Designing a minibinder against a bacterial HNH endonuclease signature motif protein

A leucine projects from a helix of the target, a bacterial protein containing an HNH endonuclease signature motif, and side chains from two helices of a 63-residue minibinder gather around it. Every structure here is computed, and every judgment about binding comes from a prediction of the interface, with nothing measured.

Target sequence: MQAILGDAADGAASQRTSGKRKDELVVSGGEVESFNAEVACSYRGESYRVRDNGAILRCTRLGQRKRPLDDTWTFGTPSASDGYMAISGHKLHRIVATAFHGEQPSKNHVVDHIDTNRRNNRPDNLRWVTRLENILLNPITAKRVEFLYGSIE

Starting binder: MELSPEIKKEVKADRKVVEKYGKKIALAAIEMMIEDERKNGDEIGALEQLKAYYKALKEVLKR

Modelled complex:
């Protein structure tokens, strides 16, 4: 499926597709990873096509030389420092959440992995949460908060 | 001090968080953020903004 901007859009997403995927990505274990939806989005000055299996494709910039990763489907590479998947310094989960859940609601929102697996960037595993909620979702920081709450009373 | 539009938006978003976890727990989490910034010497000048955010959230939660 080529990027389809506006053709199937309903206002909640840039664009939706309703068909089976046409191209498959290399997956571990030799199985082809399917998808049901693909949308186009912009993120930090770059254009992407994003699939509901967590794959992204960074588009070649209009009128510019193709970069090594341009027009190539990927699930990203894990960062050694934090384990989040990335492409050229951009976190994949932010790109996928932007495509399927809308732009960051405020600068104080982060993307949460619902199953806590930083490599699972399927949009149904991602949500925008505030910093406050993110702290309270983390068991370690939540217990620290509960300790402070008991100390205050 | 005037709250930034983004602080106002964040405060409104956090009403659901407060309903889920409780007012006292949510405010304690922000107090923790304030204390952490104070211990770091307020290097980026965020301390007053955090205090303003605490006040704004507390006011919204009076209902």
């Amino acid at each position: 499926m080529q990027a389809i901007l506006g053709d199937a859009a309903d206002g909640a997403a840039s664009q939706r597709t309703s068909g089976k995927r046409k191209d498959e990505l290399v997956v571990s274990g030799g199985e082809v990873e399917s998808f049901n939806a693909e949308v186009a989005c912009s993120y930090r000055g770059e254009s992407y096509r994003v699939r509901d299996n967590g794959a992204i494709l960074r588009c070649t910039r209009l009128g510019q030389r193709k970069r090594p990763l341009d027009d190539t489907w990927t699930f990203g590479t894990p960062s050694a420092s934090d384990g989040y998947m990335a492409i050229s310094g951009h976190k994949l989960h932010r790109i996928v959440a932007t495509a399927f859940h809308g732009e960051q609601p405020s600068k104080n929102h982060v993307v949460d992995h619902i199953d806590t697996n930083r490599r699972n960037n399927r949009p149904d595993n991602l949500r925008w949460v505030t910093r406050l909620e993110n702290i309270l979702l983390n068991p370690i920081t939540a217990k620290r908060v509960e300790f402070l709450y008991g100390s205050i009373e | 001090m005037e709250l930034s539009p983004e602080i106002k938006k964040e405060v409104k978003a956090d009403r659901k968080v407060v309903e889920k976890y409780g007012k006292k727990i949510a405010l304690a989490a922000i107090e923790m953020m304030i204390e952490d910034e104070r211990k770091n010497g307020d290097e980026i000048g965020a301390l007053e903004q955090l205090k303003a955010y605490y006040k704004a959230l507390k006011e919204v939660l009076k209902r």

That leucine is the target's Leu132, initially contacted by binder residues Asp14 and Val17 in helix 1 and Ala26, Ile30 and Met33 in helix 2. Mutations below are always in the binder, and each variant is compared with the current lead, the best design so far.

1. What happens with Asp14→Thr/Val17→Tyr, both in helix 1? The pair is predicted to destabilize the complex, and the starting design stays. In that design, Asp14 hydrogen-bonds to the target's Thr130, while Val17 rests against Leu132 and Glu133. Threonine loses the carboxylate and tyrosine needs much more room, so either could be responsible. The variant cannot be placed reliably on the target.

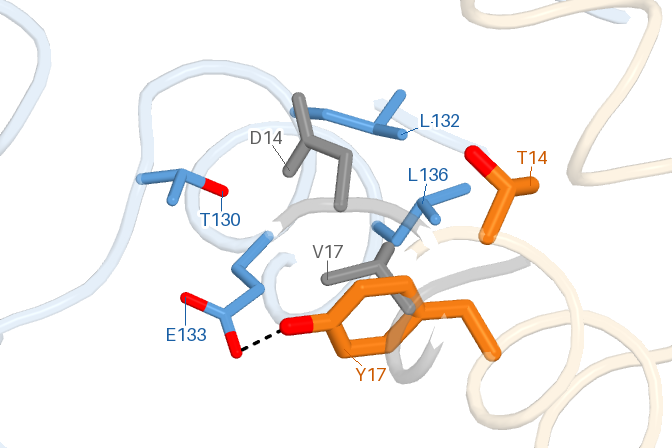
Asp14→Thr/Val17→Tyr near the target's Thr130, Leu132 and Glu133, with old side chains gray, new ones orange and target residues blue. Throughout, dashed lines are the polar contacts of just the one model drawn; some don't hold up in repeat predictions, and the text doesn't count them.

2. How does Ile44→Asn, in a binder loop, fare? It is expected to enhance affinity, and the variant becomes the current lead. Neither side chain keeps a lasting contact with the target, so the interface offers no explanation. A polar asparagine may simply suit the loop better.

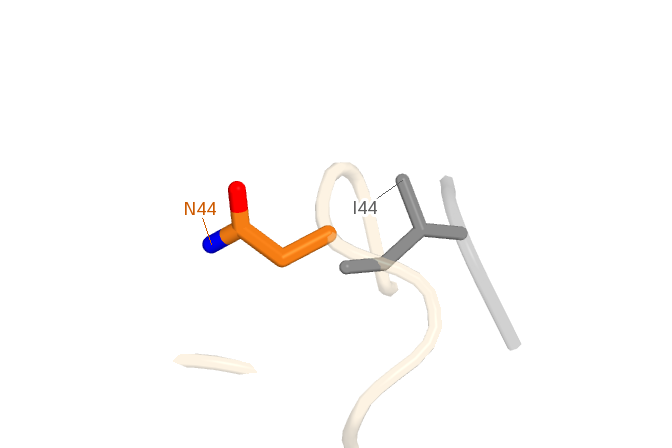
Ile44→Asn, with no target residue near enough to be drawn.

3. What about Asp14→Glu/Met33→His, one in each of the first two helices? This variant is predicted to be severely damaging, and no dependable binding mode emerges. Glutamate keeps the charge of Asp14 but extends it, perhaps spoiling the hydrogen bond to the target's Thr130. Histidine puts a polar ring where flexible Met33 lies against the target's Arg131, Leu132 and Ile135. The two effects cannot be separated.

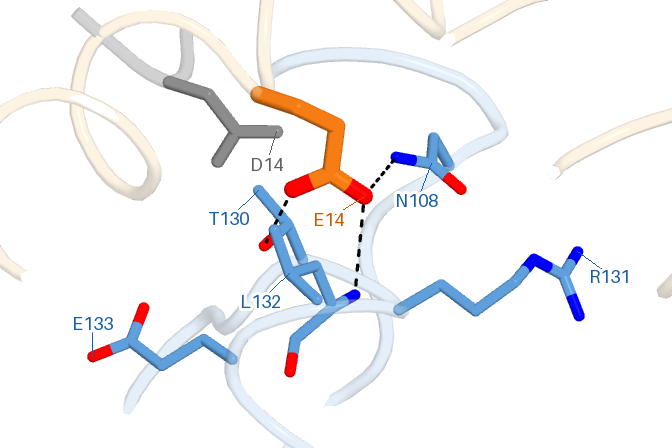
Asp14→Glu beside the target's Asn108, Thr130 and Leu132.

4. Suppose we introduce leucines, with Glu10→Leu/Tyr21→Leu/Lys24→Leu? Affinity is expected to fall sharply. In the current lead, Glu10 and Tyr21 of helix 1 touch the target's Asn108 and Leu136 respectively, and Lys24 of helix 2 touches Tyr149. The variant gives up charged groups and an aromatic ring at once, and its position on the target is too uncertain to show which loss matters.

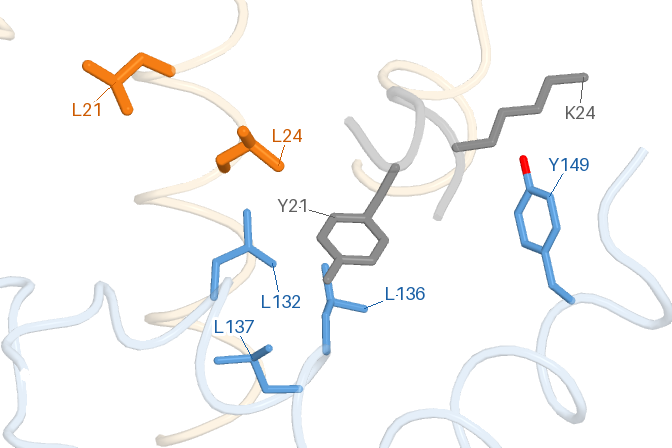
Tyr21→Leu and Lys24→Leu, overlaid on the earlier pose near the target's Leu136, Leu137 and Tyr149.

5. What does Glu10→His/Leu50→Tyr do? It is predicted to be tolerated without benefit, so the current lead stands. His10 keeps the contact with the target's Asn108, adds a hydrogen bond to it and reaches Thr130. In helix 3, Leu50 only grazes the target's Arg131, and Tyr50 just brushes Arg131 and Asn108. Meanwhile the target's Tyr149 trades binder partners Lys24 and Ile25 for Glu31 and Met32. An added hydrogen bond need not bring a net gain.

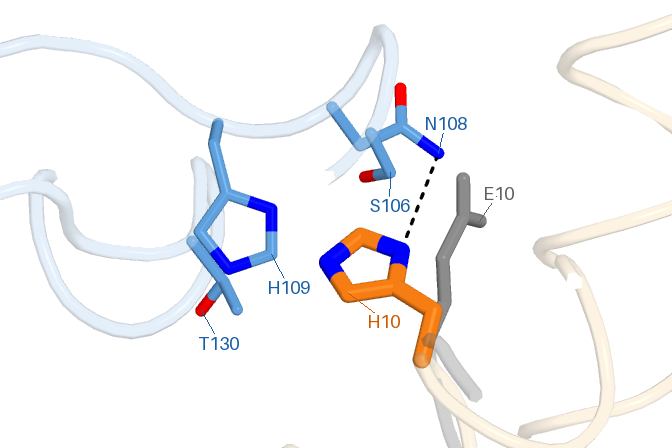
Glu10→His among the target's Ser106, Asn108, His109 and Thr130.

6. Where does Val11→Ile/Ile25→Glu/Tyr54→Phe, spread over all three helices, take us? It is predicted to stabilize the complex greatly, and all three mutations are carried forward. Positions 11 and 54 stay off the target before and after. Ile25 leans on the target's Tyr149, whereas Glu25 only skims Leu136 and Val145, and binder Ala29 loses Val145. Elsewhere, binder Lys20 gains a salt bridge to the target's Glu133, and Tyr21 now lies against that glutamate and hydrogen-bonds to it. This pairing may underlie the gain, but no single mutation can be credited.

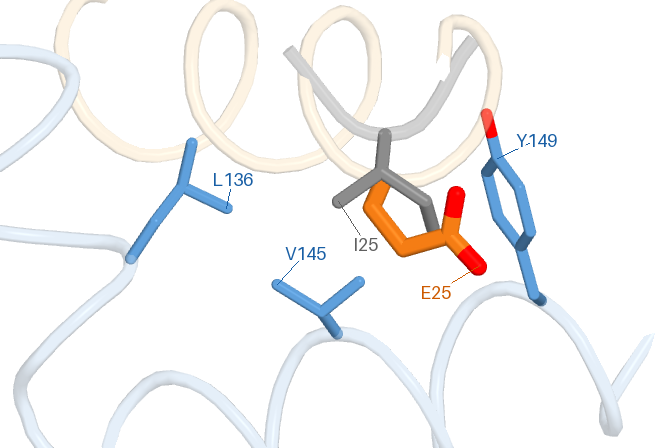
Ile25→Glu near the target's Leu136, Val145 and Tyr149.

7. And Lys24→Met/Glu25→Trp, side by side in helix 2? Affinity is expected to stay about level, and neither mutation is kept. Position 24 has no regular partner in either form. Trp25 settles against the target's Ala142 and Val145, more contact than glutamate makes, but binder Met32 lets go of Val145. The gain and loss may cancel.

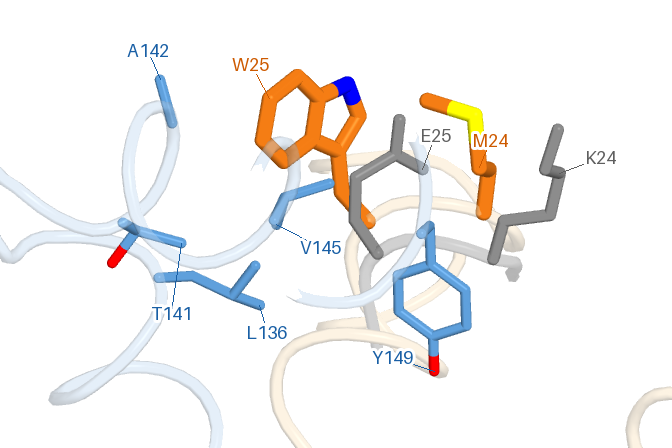
Lys24→Met/Glu25→Trp near the target's Ala142, Val145 and Tyr149.

8. How does the binder respond to Asp14→Tyr/Ala26→Trp/Leu50→Gly? The prediction is a strongly destabilized complex, with no trustworthy arrangement of the two chains. Tyrosine removes the carboxylate that bonds to the target's Thr130. Tryptophan adds great bulk where Ala26 lightly meets Leu132 and Leu136. Glycine gives up a faint contact with the target's Arg131 and tends to loosen helices. Any of these could contribute.

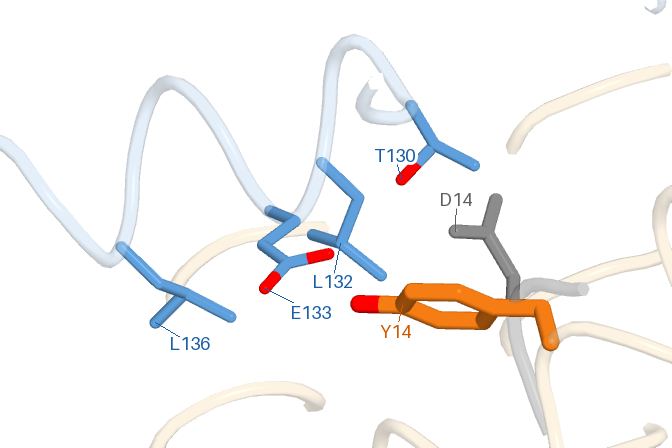
Asp14→Tyr, overlaid on the earlier pose beside the target's Thr130, Leu132 and Glu133.

9. What of Ala26→Val by itself? It is predicted to be highly damaging. Alanine makes only glancing contact with the target's Leu132 and Leu136, yet with valine the binder finds no convincing seat. The likely reading is that helix 2 has little room here, and valine's branching also suits a helix less well. Crowding would fit the tryptophan variant too.

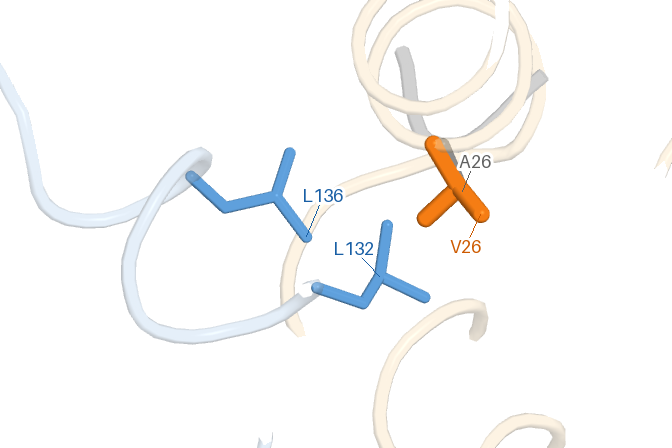
Ala26→Val facing the target's Leu132 and Leu136.

10. What follows from Asp36→Met, in the loop after helix 2? The mutation is predicted to be tolerated, and the current lead is unchanged. Asp36 forms a salt bridge with the target's Arg144, while methionine finds no partner. Binder Ala28 picks up the target's Glu146, and Glu35 picks up Tyr149. The salt bridge seems dispensable, or else these contacts offset its loss.

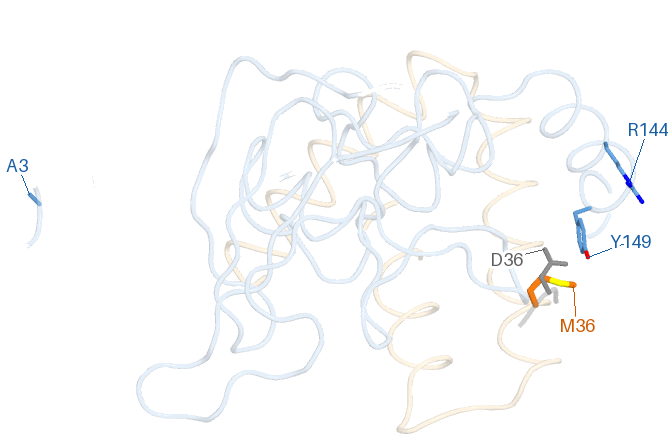
Asp36→Met with the target's Ala3, Arg144 and Tyr149.

11. What if we make Ala46→Gly, further along the loop? No real change in affinity is expected, so alanine stays. Neither residue engages the target consistently, and the loop appears to accept the extra flexibility.

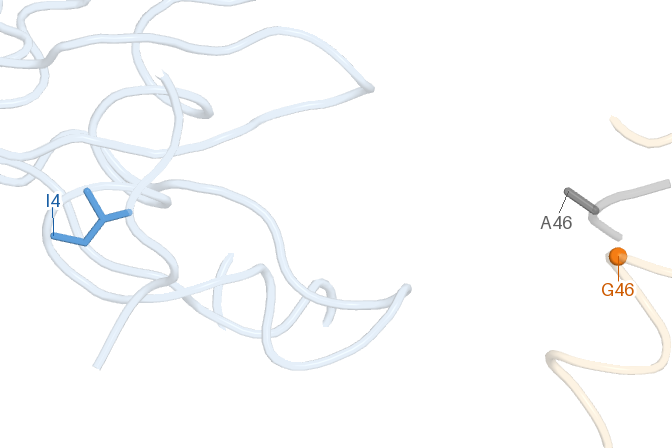
Ala46→Gly with the target's Ile4.

12. And Ala46→Ile at the same position? This one is expected to reduce affinity. Isoleucine has no persistent target contact either, but binder Glu10 stops resting against the target's Ser106, and Tyr21 loses its hydrogen bond to Glu133. Since alanine and glycine both serve, a bulky branched residue may disturb the loop and affect the interface indirectly.

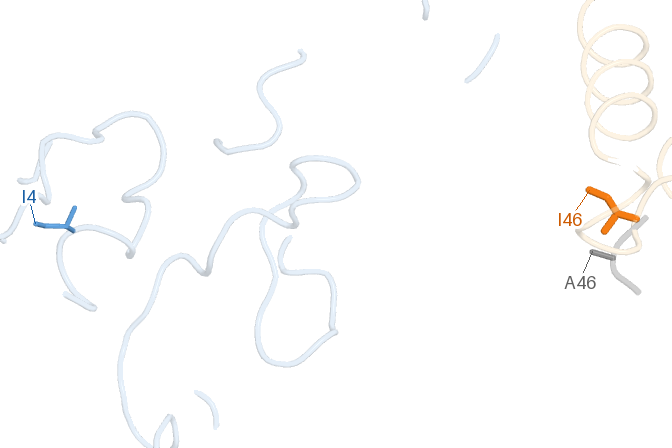
Ala46→Ile with the target's Ile4.

13. How does Tyr21→Leu/Ala28→Glu turn out? It is predicted to destabilize the complex badly, leaving the binder's placement unresolved. Tyr21 hydrogen-bonds to the target's Glu133 and covers Leu136 and Leu137, and leucine has neither its hydroxyl nor its reach. Ala28, in helix 2, nestles against the target's Val145 and Tyr149, a largely nonpolar spot that may not suit a longer, charged side chain. Either mutation might account for the result.

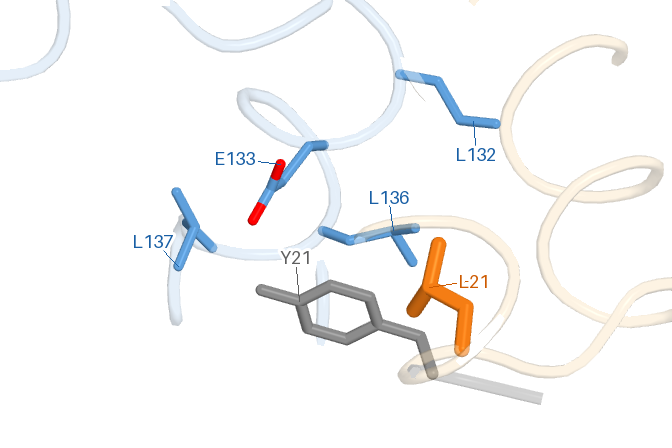
Tyr21→Leu, overlaid on the earlier pose beside the target's Glu133, Leu136 and Leu137.

14. What comes of shortening two side chains, with Glu10→Asp/Met32→Ser? The pair is predicted to be tolerated, though it does not displace the current lead. Asp10 preserves the hydrogen bond to the target's Ser106 and the contact with Asn108. Met32 spreads across the target's Thr141, Arg144, Val145 and Leu148, while serine merely brushes Arg144 and Val145. Despite its broad footprint, this methionine appears replaceable.

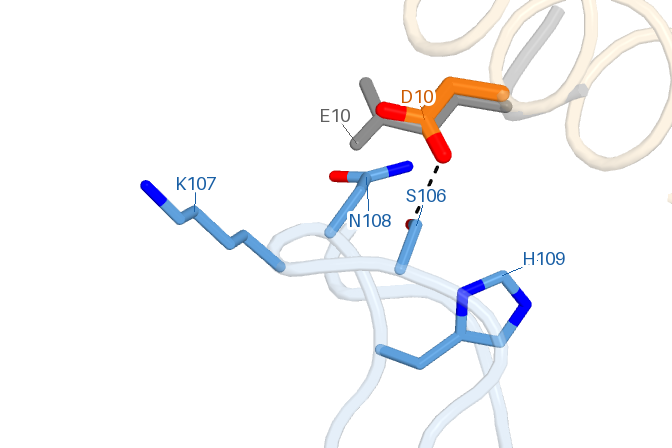
Glu10→Asp beside the target's Ser106, Lys107 and Asn108.

15. What about Glu48→Pro/Gln49→Glu, at the start of helix 3? It is predicted to be advantageous, and this variant becomes the current lead. Neither original residue holds onto the target, nor does Pro48, and Glu49 just reaches the target's Lys107. Proline and glutamate both suit a helix's first turn, which may help. The binder also shifts: its Lys24 gains a salt bridge to the target's Glu146, and Ala26 closes onto Leu132. In exchange, binder Glu10, Ala29 and Met33 lose their packing against Asn108, Leu136 and Leu132 respectively. The share of each mutation is unknown.

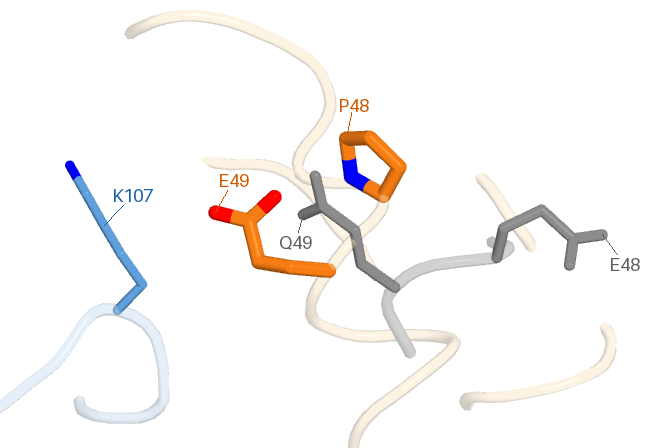
Glu48→Pro/Gln49→Glu near the target's Lys107.

16. What does Ala28→Asn do on its own? It is predicted to destabilize the complex. Alanine fits against the target's Val145, Glu146 and Tyr149, whereas asparagine retains only a light touch on Val145. The binder moves, bringing its Ala29 to the target's Leu136 and Met32 to Thr141. This relieves a like-charge approach between binder Glu25 and the target's Glu146, but breaks the Lys24 salt bridge. Together with the glutamate variant, it suggests that position 28 prefers a small nonpolar residue.

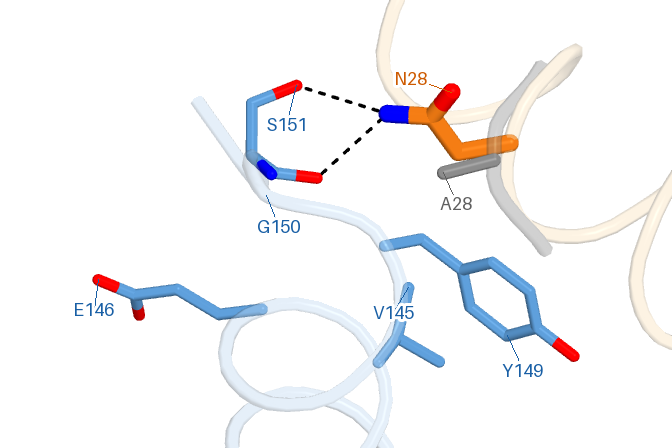
Ala28→Asn facing the target's Val145, Glu146 and Tyr149.

17. How does Asp14→His/Val17→Leu/Gly41→Asp compare? A large loss of affinity is expected, and the model gives no reliable docking. In the current lead, Asp14 hydrogen-bonds to the target's Asn108 and Thr130, Val17 sits against Leu132 and Glu133, and the backbone of loop residue Gly41 hydrogen-bonds to Arg131. Histidine and leucine may crowd their sites, while aspartate may restrict the loop's shape. We cannot single one out.

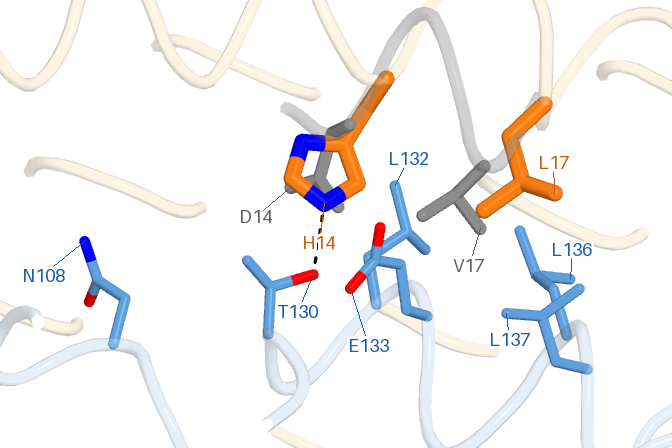
Asp14→His and Val17→Leu near the target's Asn108, Thr130, Leu132 and Glu133.

18. What happens with Tyr21→Leu alone? It is predicted to be very damaging. Leucine keeps the contact with the target's Leu136 but loses Leu137 and Glu133, hydrogen bond included. The binder slides so that its Val17 and Lys20 meet Leu136 and Glu10 meets Asn108, and the salt bridges from Lys20 to Glu133 and Lys24 to Glu146 both break. Tyrosine's ring and hydroxyl seem to hold the binder in register. This mutation may also explain variants 4 and 13, although they start from earlier leads.

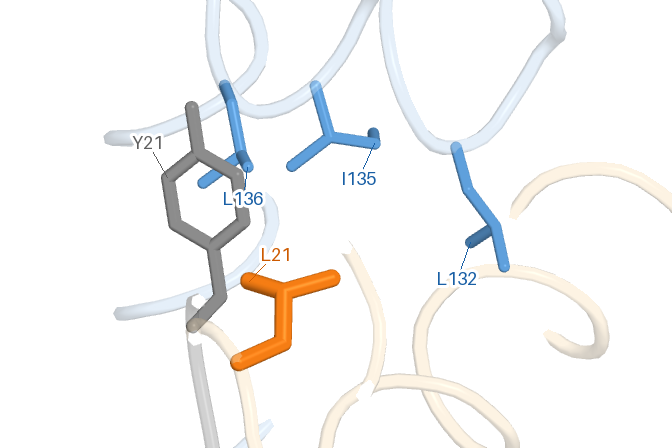
Tyr21→Leu near the target's Leu132, Ile135 and Leu136.

The best design overall is variant 15, which carries Val11→Ile/Ile25→Glu/Ile44→Asn/Glu48→Pro/Gln49→Glu/Tyr54→Phe. Its interface is modelled with confidence, and it is predicted to bind far better than the starting design.

Final binder: MELSPEIKKEIKADRKVVEKYGKKEALAAIEMMIEDERKNGDENGALPELKAYFKALKEVLKR

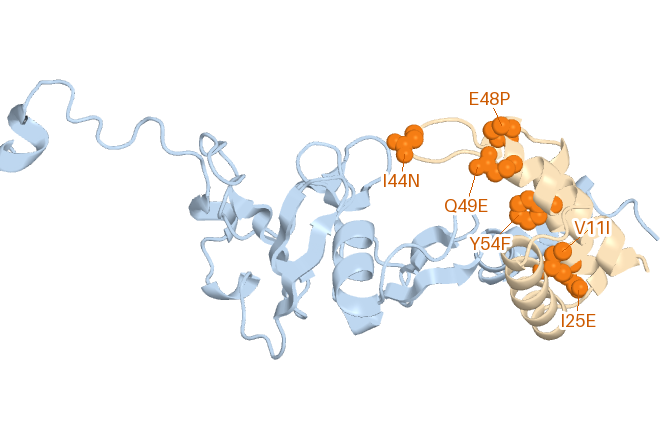
The final complex, with the target pale blue, the binder pale orange and side chains that differ from the start as orange spheres.

So what does this target want? The predictions favor a close nonpolar fit against its Leu132, Ile135, Leu136, Val145 and Tyr149, bordered by polar partners. The clearest preferences in the binder are tyrosine at 21, spanning the target's Glu133, Leu136 and Leu137, and small alanines at 26 and 28. Binder Val17, Ile30 and Met33 complete the nonpolar face, and Lys20 and Lys24 pair with the target's Glu133 and Glu146. Asp14, bonding to the target's Asn108 and Thr130, also looks worth keeping: every variant that replaces it fares worse, though none changes it alone.

Binder positions 10, 25, 32 and 36 appear more forgiving, and the favored mutations themselves make little direct contact with the target. The predictions argue against leucine at 21, added bulk at 26 or 46, and larger polar side chains at 28.